The target was an N-acetyltransferase domain-containing protein: MSLHLIKPHARFKESYNNYICELADEERYPLTMDFEHADFDHFLSKLSLYENGSALALGHVACITYWLVEGDEIIGVSNLRPHLNAQILYCGGHIGLGVRPSKRRQNYGSKLLELTIQEAWKLGLEELHIHCYKSNLASAKVIQANNGQLHSEITQDQVIQRYILNKPI

The starting binder was an antibody Fv: VH: EVQLVQSGAEVKKPGSSVKVSCKASGGRFRNLAISWVRQAPGQGLEWMGAIYLRSGRTNYAQKFQGRVTITADESTSTAYMELSSLRSEDTAVYYCARIRRQIRLLSYWGQGTLVTVSS VL: NFMLTQPHSVSESPGKTVTISCTRSSGDIGDNPVQWYQQRPGSAPTTVIYEVDDRPSGVPDRFSGSIDSSSNSASLTISGLKTEDEADYYCQSHEFILNIFIFGGGTKLTVL

The site was mostly loops and rich in acidic residues. On the target, it took in a stretch from Asp25 to Asp34, a loop holding Leu58 and His60, a helical patch of Ala86, Gln87 and Tyr90, and the segment from Thr155 to Val159. Binder residues are labelled heavy or light and are numbered sequentially along each chain, with no antibody scheme applied.

All structures and outcomes here were predicted by computer, and none was tested experimentally. Each step added mutations to the template, the best design up to that point, and was judged against it.

## Step 1: light 96 and 97

Light CDR3 received isoleucine in place of Phe96 and methionine in place of Ile97. The phenylalanine had rested against target Ala86, Gln87 and Tyr90, with a backbone hydrogen bond to Gln156, and light Ile97 had also touched Tyr90.

With these mutations, the binder was predicted to hold the target about as firmly, and the template stayed. Both new side chains met target Tyr90, light Ile96 reached target Cys91, and the backbone bond survived. Heavy Arg104 and light Asn99 gained hydrogen bonds to target Gln156, while light Asn32 lost one to target Gln87. The helical patch appeared to accept more than one hydrophobic arrangement.

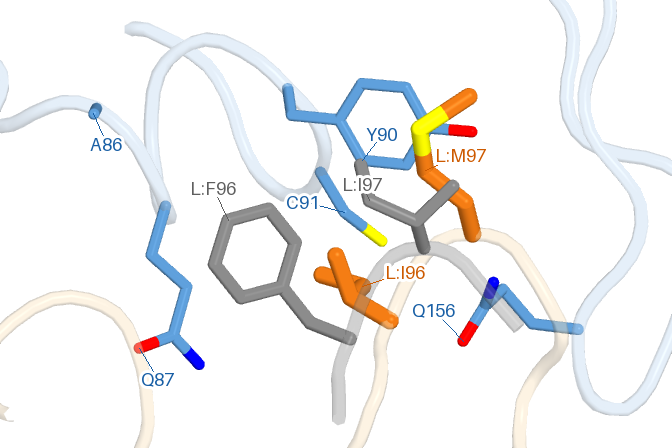
Isoleucine in place of light Phe96 and methionine in place of light Ile97, with old side chains gray, new ones orange, and target Ala86, Gln87, Tyr90, Cys91 and Gln156 blue. In every panel, a dashed line is a polar contact in that particular model; only those that persist from model to model count as bonds in the text.

## Step 2: heavy 101 and light 51

This step put alanine in place of heavy Arg101 and leucine in place of light Glu51. The arginine, in CDR3, had formed salt bridges with target Glu27 and Asp157 and a backbone hydrogen bond to Glu27. The glutamate, in CDR2, had hydrogen-bonded to target His60 while lying near the like-charged Asp34.

As a result of the pair, predicted affinity decreased, and both were dropped. The variant could not be placed reliably on the target, so no contacts were available to explain the loss.

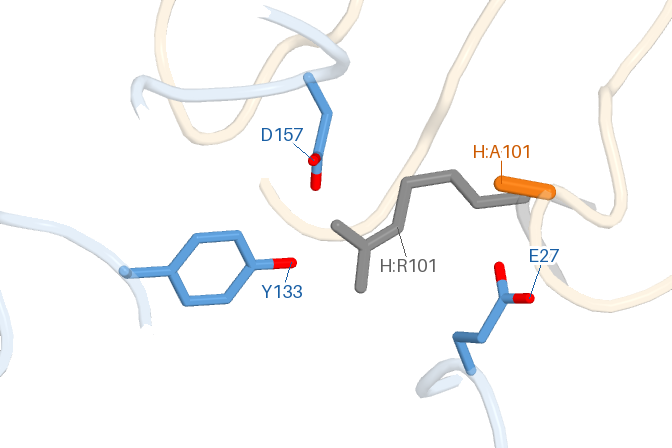
Alanine in place of heavy Arg101, with target Glu27, Tyr133 and Asp157.

## Step 3: heavy 98 and 101, light 97

The mutations were glutamine in place of heavy Arg98, phenylalanine in place of heavy Arg101 and serine in place of light Ile97. Heavy Arg98 had only grazed target Asp25 and Glu27, heavy Arg101 had bridged target Glu27 and Asp157, and the isoleucine had leaned on target Tyr90.

With all three introduced, the computed affinity for the target fell, and the template was kept. The binding geometry was uncertain. Losing hydrophobic contact with target Tyr90 may have contributed, but the mutations could not be separated.

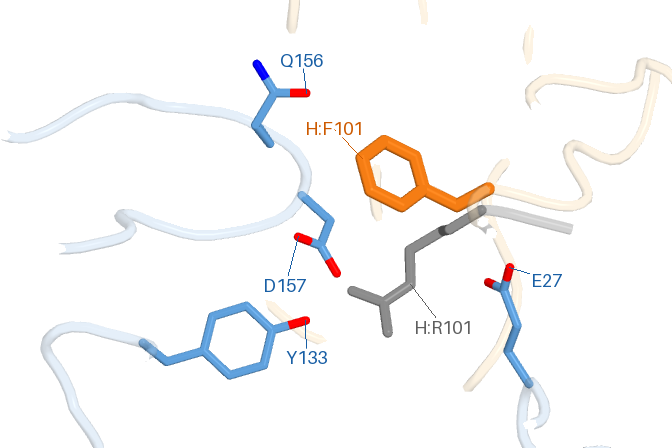
Phenylalanine in place of heavy Arg101, with target Glu27, Tyr133, Gln156 and Asp157.

## Step 4: heavy 101

Glutamine went in place of heavy Arg101, the salt-bridge partner of target Glu27 and Asp157, with no other mutation.

The predicted effect on binding, judged against the template, was an improvement, and this variant became the template. Glutamine kept the backbone hydrogen bond to target Glu27 but made neither salt bridge, and light Asn32 lost its bond to target Gln87. These losses did not explain the gain, though they suggested that the position could do without a positive charge.

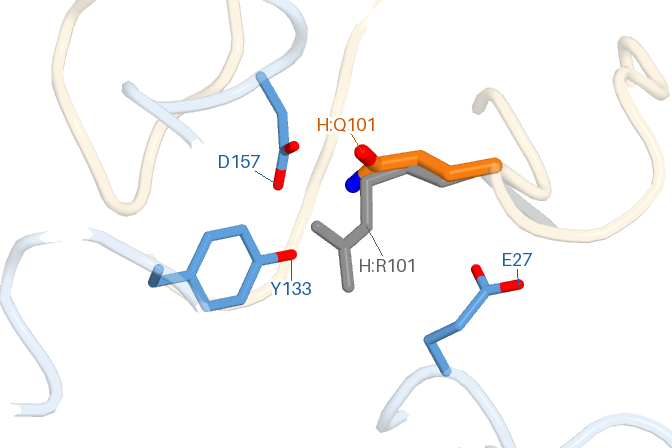
Glutamine in place of heavy Arg101, with target Glu27, Tyr133 and Asp157.

## Step 5: heavy 28, 99 and 100

The heavy chain took methionine in place of Arg28 in CDR1, along with phenylalanine in place of Ile99 and isoleucine in place of Arg100 in CDR3. The first two had brushed target Asp25 and Glu27, respectively, and heavy Arg100 had formed a salt bridge with target Asp34.

The predicted verdict was greatly reduced binding, and nothing was carried forward. No dependable model of the complex emerged. Extra hydrophobic bulk and the loss of two positive charges may together have suited this acidic stretch poorly.

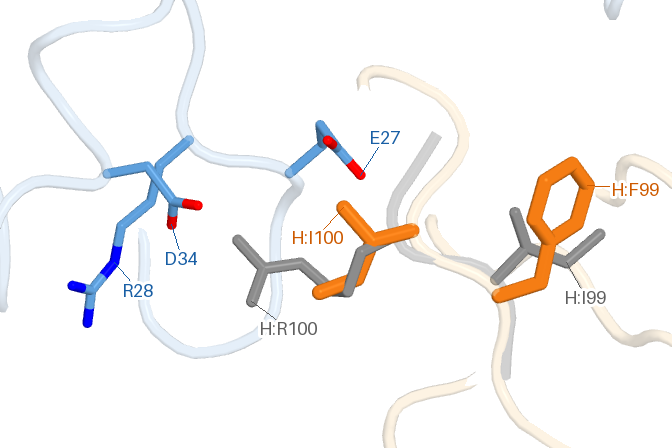
Isoleucine in place of heavy Arg100 and phenylalanine in place of heavy Ile99, overlaid on the template's pose, with target Glu27, Arg28 and Asp34.

## Step 6: light 97 and 99

Light CDR3 received valine in place of Ile97 and tryptophan in place of Asn99. The old residues had lain against target Tyr90 and Gln156, respectively.

With these mutations, the binder was predicted to hold the target far less firmly, and the template stood. Its position on the target was unresolved. Tryptophan may have been too large for the space beside target Gln156, although the shorter valine could also have mattered.

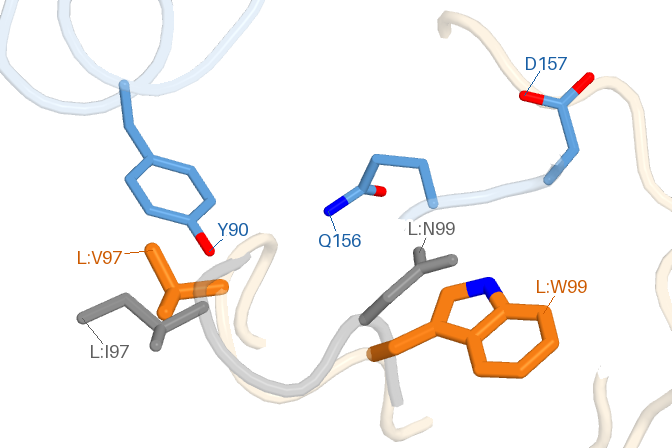
Valine in place of light Ile97 and tryptophan in place of light Asn99, with target Tyr90, Gln156 and Asp157.

## Step 7: heavy 52 and 102

This step put phenylalanine in place of heavy Tyr52 and arginine in place of heavy Gln102. The tyrosine, in CDR2, had pressed against target Asp157. The glutamine, in CDR3, had touched target Tyr29 and hydrogen-bonded to Glu27 and the backbone of Arg28.

As a result of the two mutations, computed affinity decreased sharply, and the pair was discarded. There was no trustworthy bound structure to inspect. Removing the tyrosine hydroxyl beside an aspartate was one possible cause, but neither mutation was tested alone.

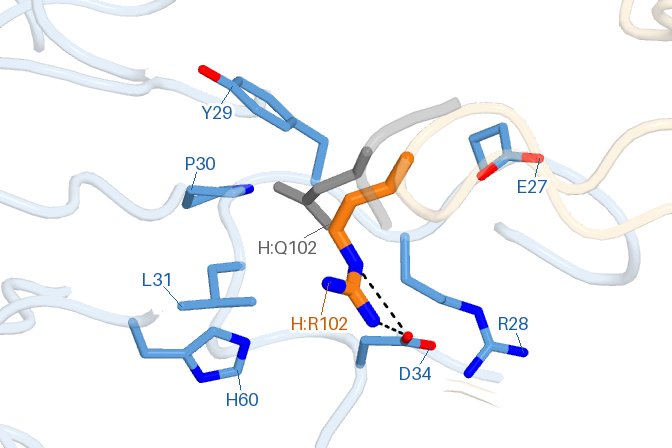
Arginine in place of heavy Gln102, with target Glu27 through Leu31, Asp34 and His60.

## Step 8: heavy 52 and light 51

Histidine went in place of heavy Tyr52, which had contacted target Asp157, and threonine in place of light Glu51, which had touched and hydrogen-bonded to target His60.

With both introduced, the predicted affinity fell steeply, and the template was retained. The variant had no well-defined placement. Both replacements were smaller and may have fallen short of the original partners.

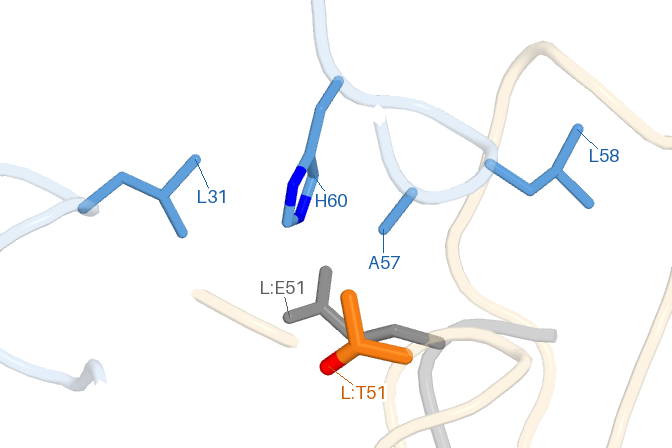
Threonine in place of light Glu51, with target Leu31, Ala57, Leu58 and His60.

## Step 9: heavy 28 and 57

The heavy chain took threonine in place of Arg28 and isoleucine in place of Arg57. The first arginine had scarcely reached target Asp25. The second, in CDR2, had lain across target Thr155 and Gln158.

The computed effect on binding, relative to the template, was a large improvement, and both mutations were carried forward. Threonine stayed at the fringe of target Asp25, and isoleucine covered the same two residues as before. A compact hydrophobic side chain may have suited a spot where arginine made no salt bridge, but the similar contacts left both cause and credit open.

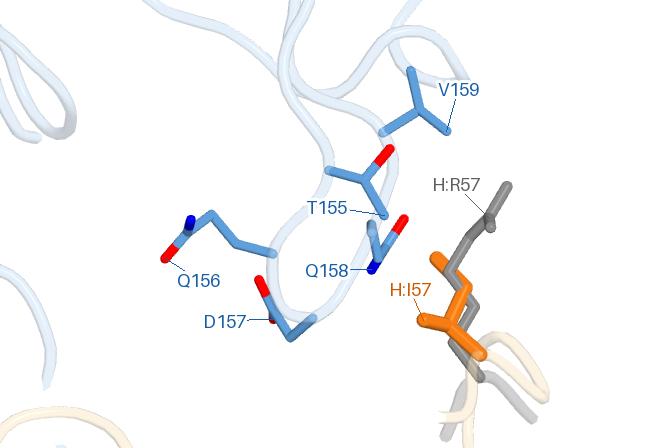
Isoleucine in place of heavy Arg57, with target Thr155 through Val159.

## Step 10: heavy 55 and light 32

The mutations were methionine in place of heavy Ser55 and threonine in place of light Asn32. The serine, in CDR2, had hydrogen-bonded to the backbone of target Asp157 and touched Gln158. The asparagine, in CDR1, had only skimmed target Gln87.

The modelled verdict was reduced binding, so the template stayed. Methionine still touched target Gln158 but lacked the hydrogen bond. That loss may have outweighed the threonine's closer contact with target Gln87 and a new backbone bond from heavy Gly27 to target Asp25.

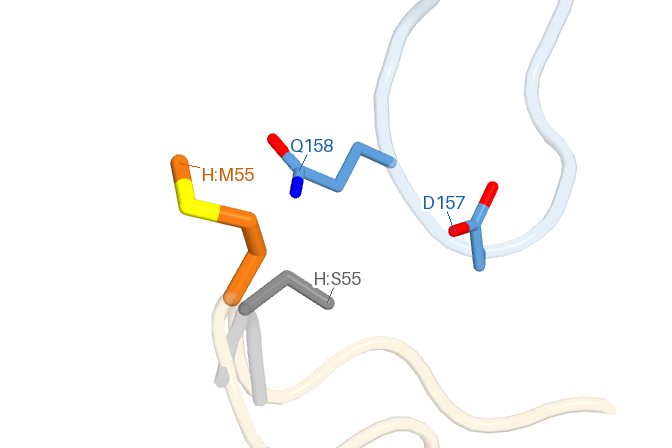
Methionine in place of heavy Ser55, with target Asp157 and Gln158.

## Step 11: heavy 101 and light 53

This step put arginine in place of heavy Gln101 and lysine in place of light Asp53. The glutamine had bonded through its backbone to target Glu27, and the aspartate, in CDR2, had grazed target Leu58.

With these mutations, the binder was expected to hold the target about as firmly, and neither was kept. Arginine restored the salt bridges to target Glu27 and Asp157, while lysine found no lasting partner. Light Asn32 regained its bond to target Gln87, and light Glu51 no longer lay close to target Asp34. The salt bridges again seemed to add little, unless the lysine masked a benefit.

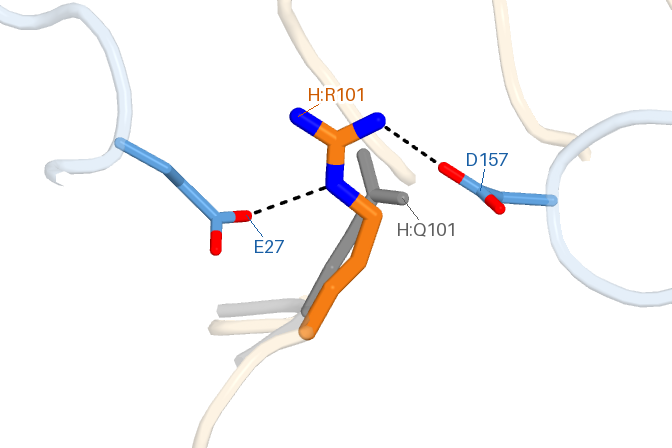
Arginine in place of heavy Gln101, with target Glu27 and Asp157.

## Step 12: heavy 101, 102 and 104

Heavy CDR3 received lysine in place of Gln101, arginine in place of Gln102 and lysine in place of Arg104. Both glutamines had made backbone hydrogen bonds to target Glu27, and the second had also engaged target Arg28 and Tyr29. Heavy Arg104 had hardly touched target Gln156.

As a result of the three mutations, predicted affinity increased, and the variant became the template. Both backbone bonds remained. Heavy Lys101 lay against target Glu27 and formed a salt bridge with Asp157, while heavy Arg102 lay against target Leu31 and formed one with Asp34. Heavy Lys104 had no consistent contact, and light Ile67 left target Leu58.

Pairing with two separate acids plausibly helped, though no mutation was isolated. Since arginine was accommodated at heavy 102 here, the loss in step 7 probably reflected the phenylalanine at heavy 52 or the different surrounding residues.

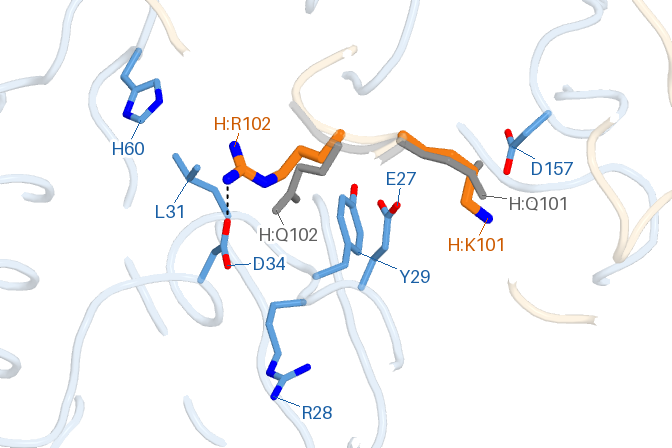
Arginine in place of heavy Gln102 and lysine in place of heavy Gln101, with target residues including Glu27, Leu31, Asp34 and Asp157.

## Step 13: light 97

The only mutation was tryptophan in place of light Ile97, which had rested on target Tyr90.

With tryptophan introduced, the computed affinity fell, and isoleucine was retained. The larger ring still met target Tyr90 but gained no other partner. The contacts did not explain the decline, although the added bulk may have fitted awkwardly.

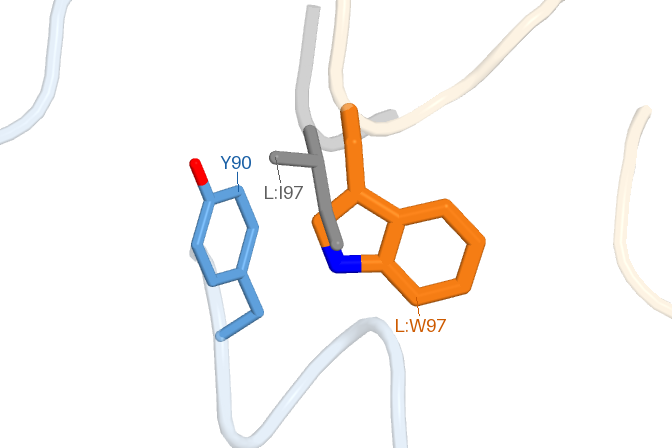
Tryptophan in place of light Ile97, with target Tyr90.

## Step 14: heavy 52 and 98

The heavy chain took aspartate in place of Tyr52 and tyrosine in place of Arg98. The old tyrosine had pressed against target Asp157, and the arginine had brushed target Asp25 and Glu27.

The predicted effect on binding was a large reduction, and the template stood. The new aspartate sat against target Asp157, and heavy Lys101 lost its packing there, while heavy Tyr98 only grazed target Glu27. Heavy Arg100 gained a salt bridge with target Asp34, and light Ile67 returned to target Leu58. Repulsion between the two aspartates was the likeliest cause, though the second mutation may have contributed.

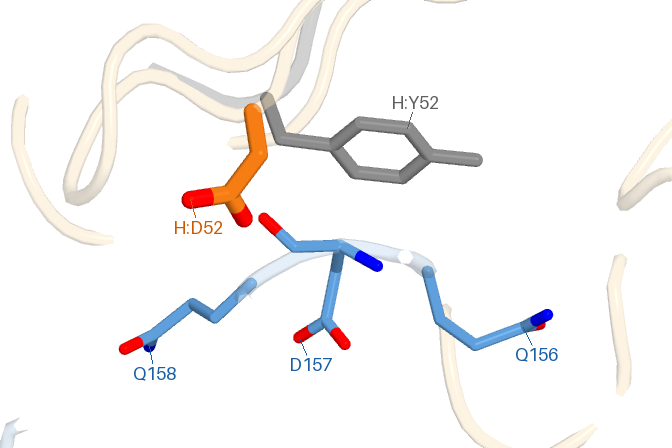
Aspartate in place of heavy Tyr52, with target Gln156, Asp157 and Gln158.

## The resulting design

The best design was the template from step 12: VH: EVQLVQSGAEVKKPGSSVKVSCKASGGTFRNLAISWVRQAPGQGLEWMGAIYLRSGITNYAQKFQGRVTITADESTSTAYMELSSLRSEDTAVYYCARIRKRIKLLSYWGQGTLVTVSS VL: NFMLTQPHSVSESPGKTVTISCTRSSGDIGDNPVQWYQQRPGSAPTTVIYEVDDRPSGVPDRFSGSIDSSSNSASLTISGLKTEDEADYYCQSHEFILNIFIFGGGTKLTVL

It differed from the start by heavy Thr28, Ile57, Lys101, Arg102 and Lys104, and was predicted to bind far better. Its interface was modelled with confidence and included a backbone hydrogen bond from heavy Thr28 to target Asp25.

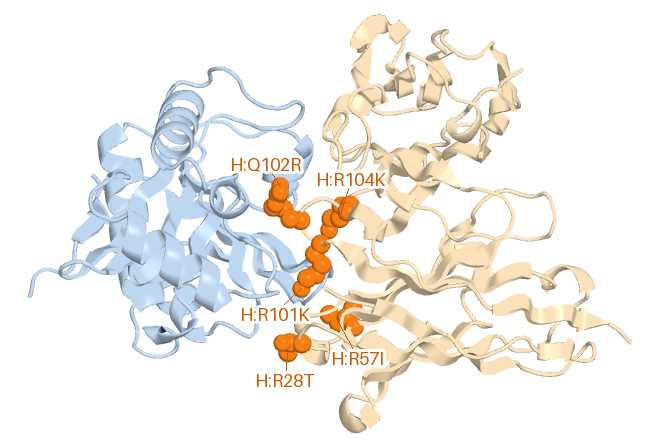
The whole final complex, with the target pale blue, the binder pale orange, and side chains that differ from the start as orange spheres.

## What the predictions favored

The predictions favored a heavy CDR3 whose backbone at 101 and 102 bonded to target Glu27, with long polar or basic side chains at both positions. Lysine and arginine, reaching target Asp157 and Asp34, belonged to the best combination, but salt bridges alone were a poor guide, as glutamine outperformed arginine at heavy 101.

In heavy CDR2, they favored tyrosine at 52 against target Asp157 and a small hydrogen-bonding residue at 55. Isoleucine at heavy 57, over target Thr155 and Gln158, gave the largest predicted gain together with threonine at heavy 28. In light CDR3, they favored hydrophobic residues at 96 and 97 against target Tyr90, with a medium-sized one at 97, and asparagine at 99 beside target Gln156.

The predictions disfavored tryptophan at light 97. On the weaker evidence of combined mutations, they also disfavored replacing heavy Tyr52 or light Glu51, placing an acid beside target Asp157, adding bulk at heavy 55 or light 99, and putting hydrophobic residues at heavy 100 or 101.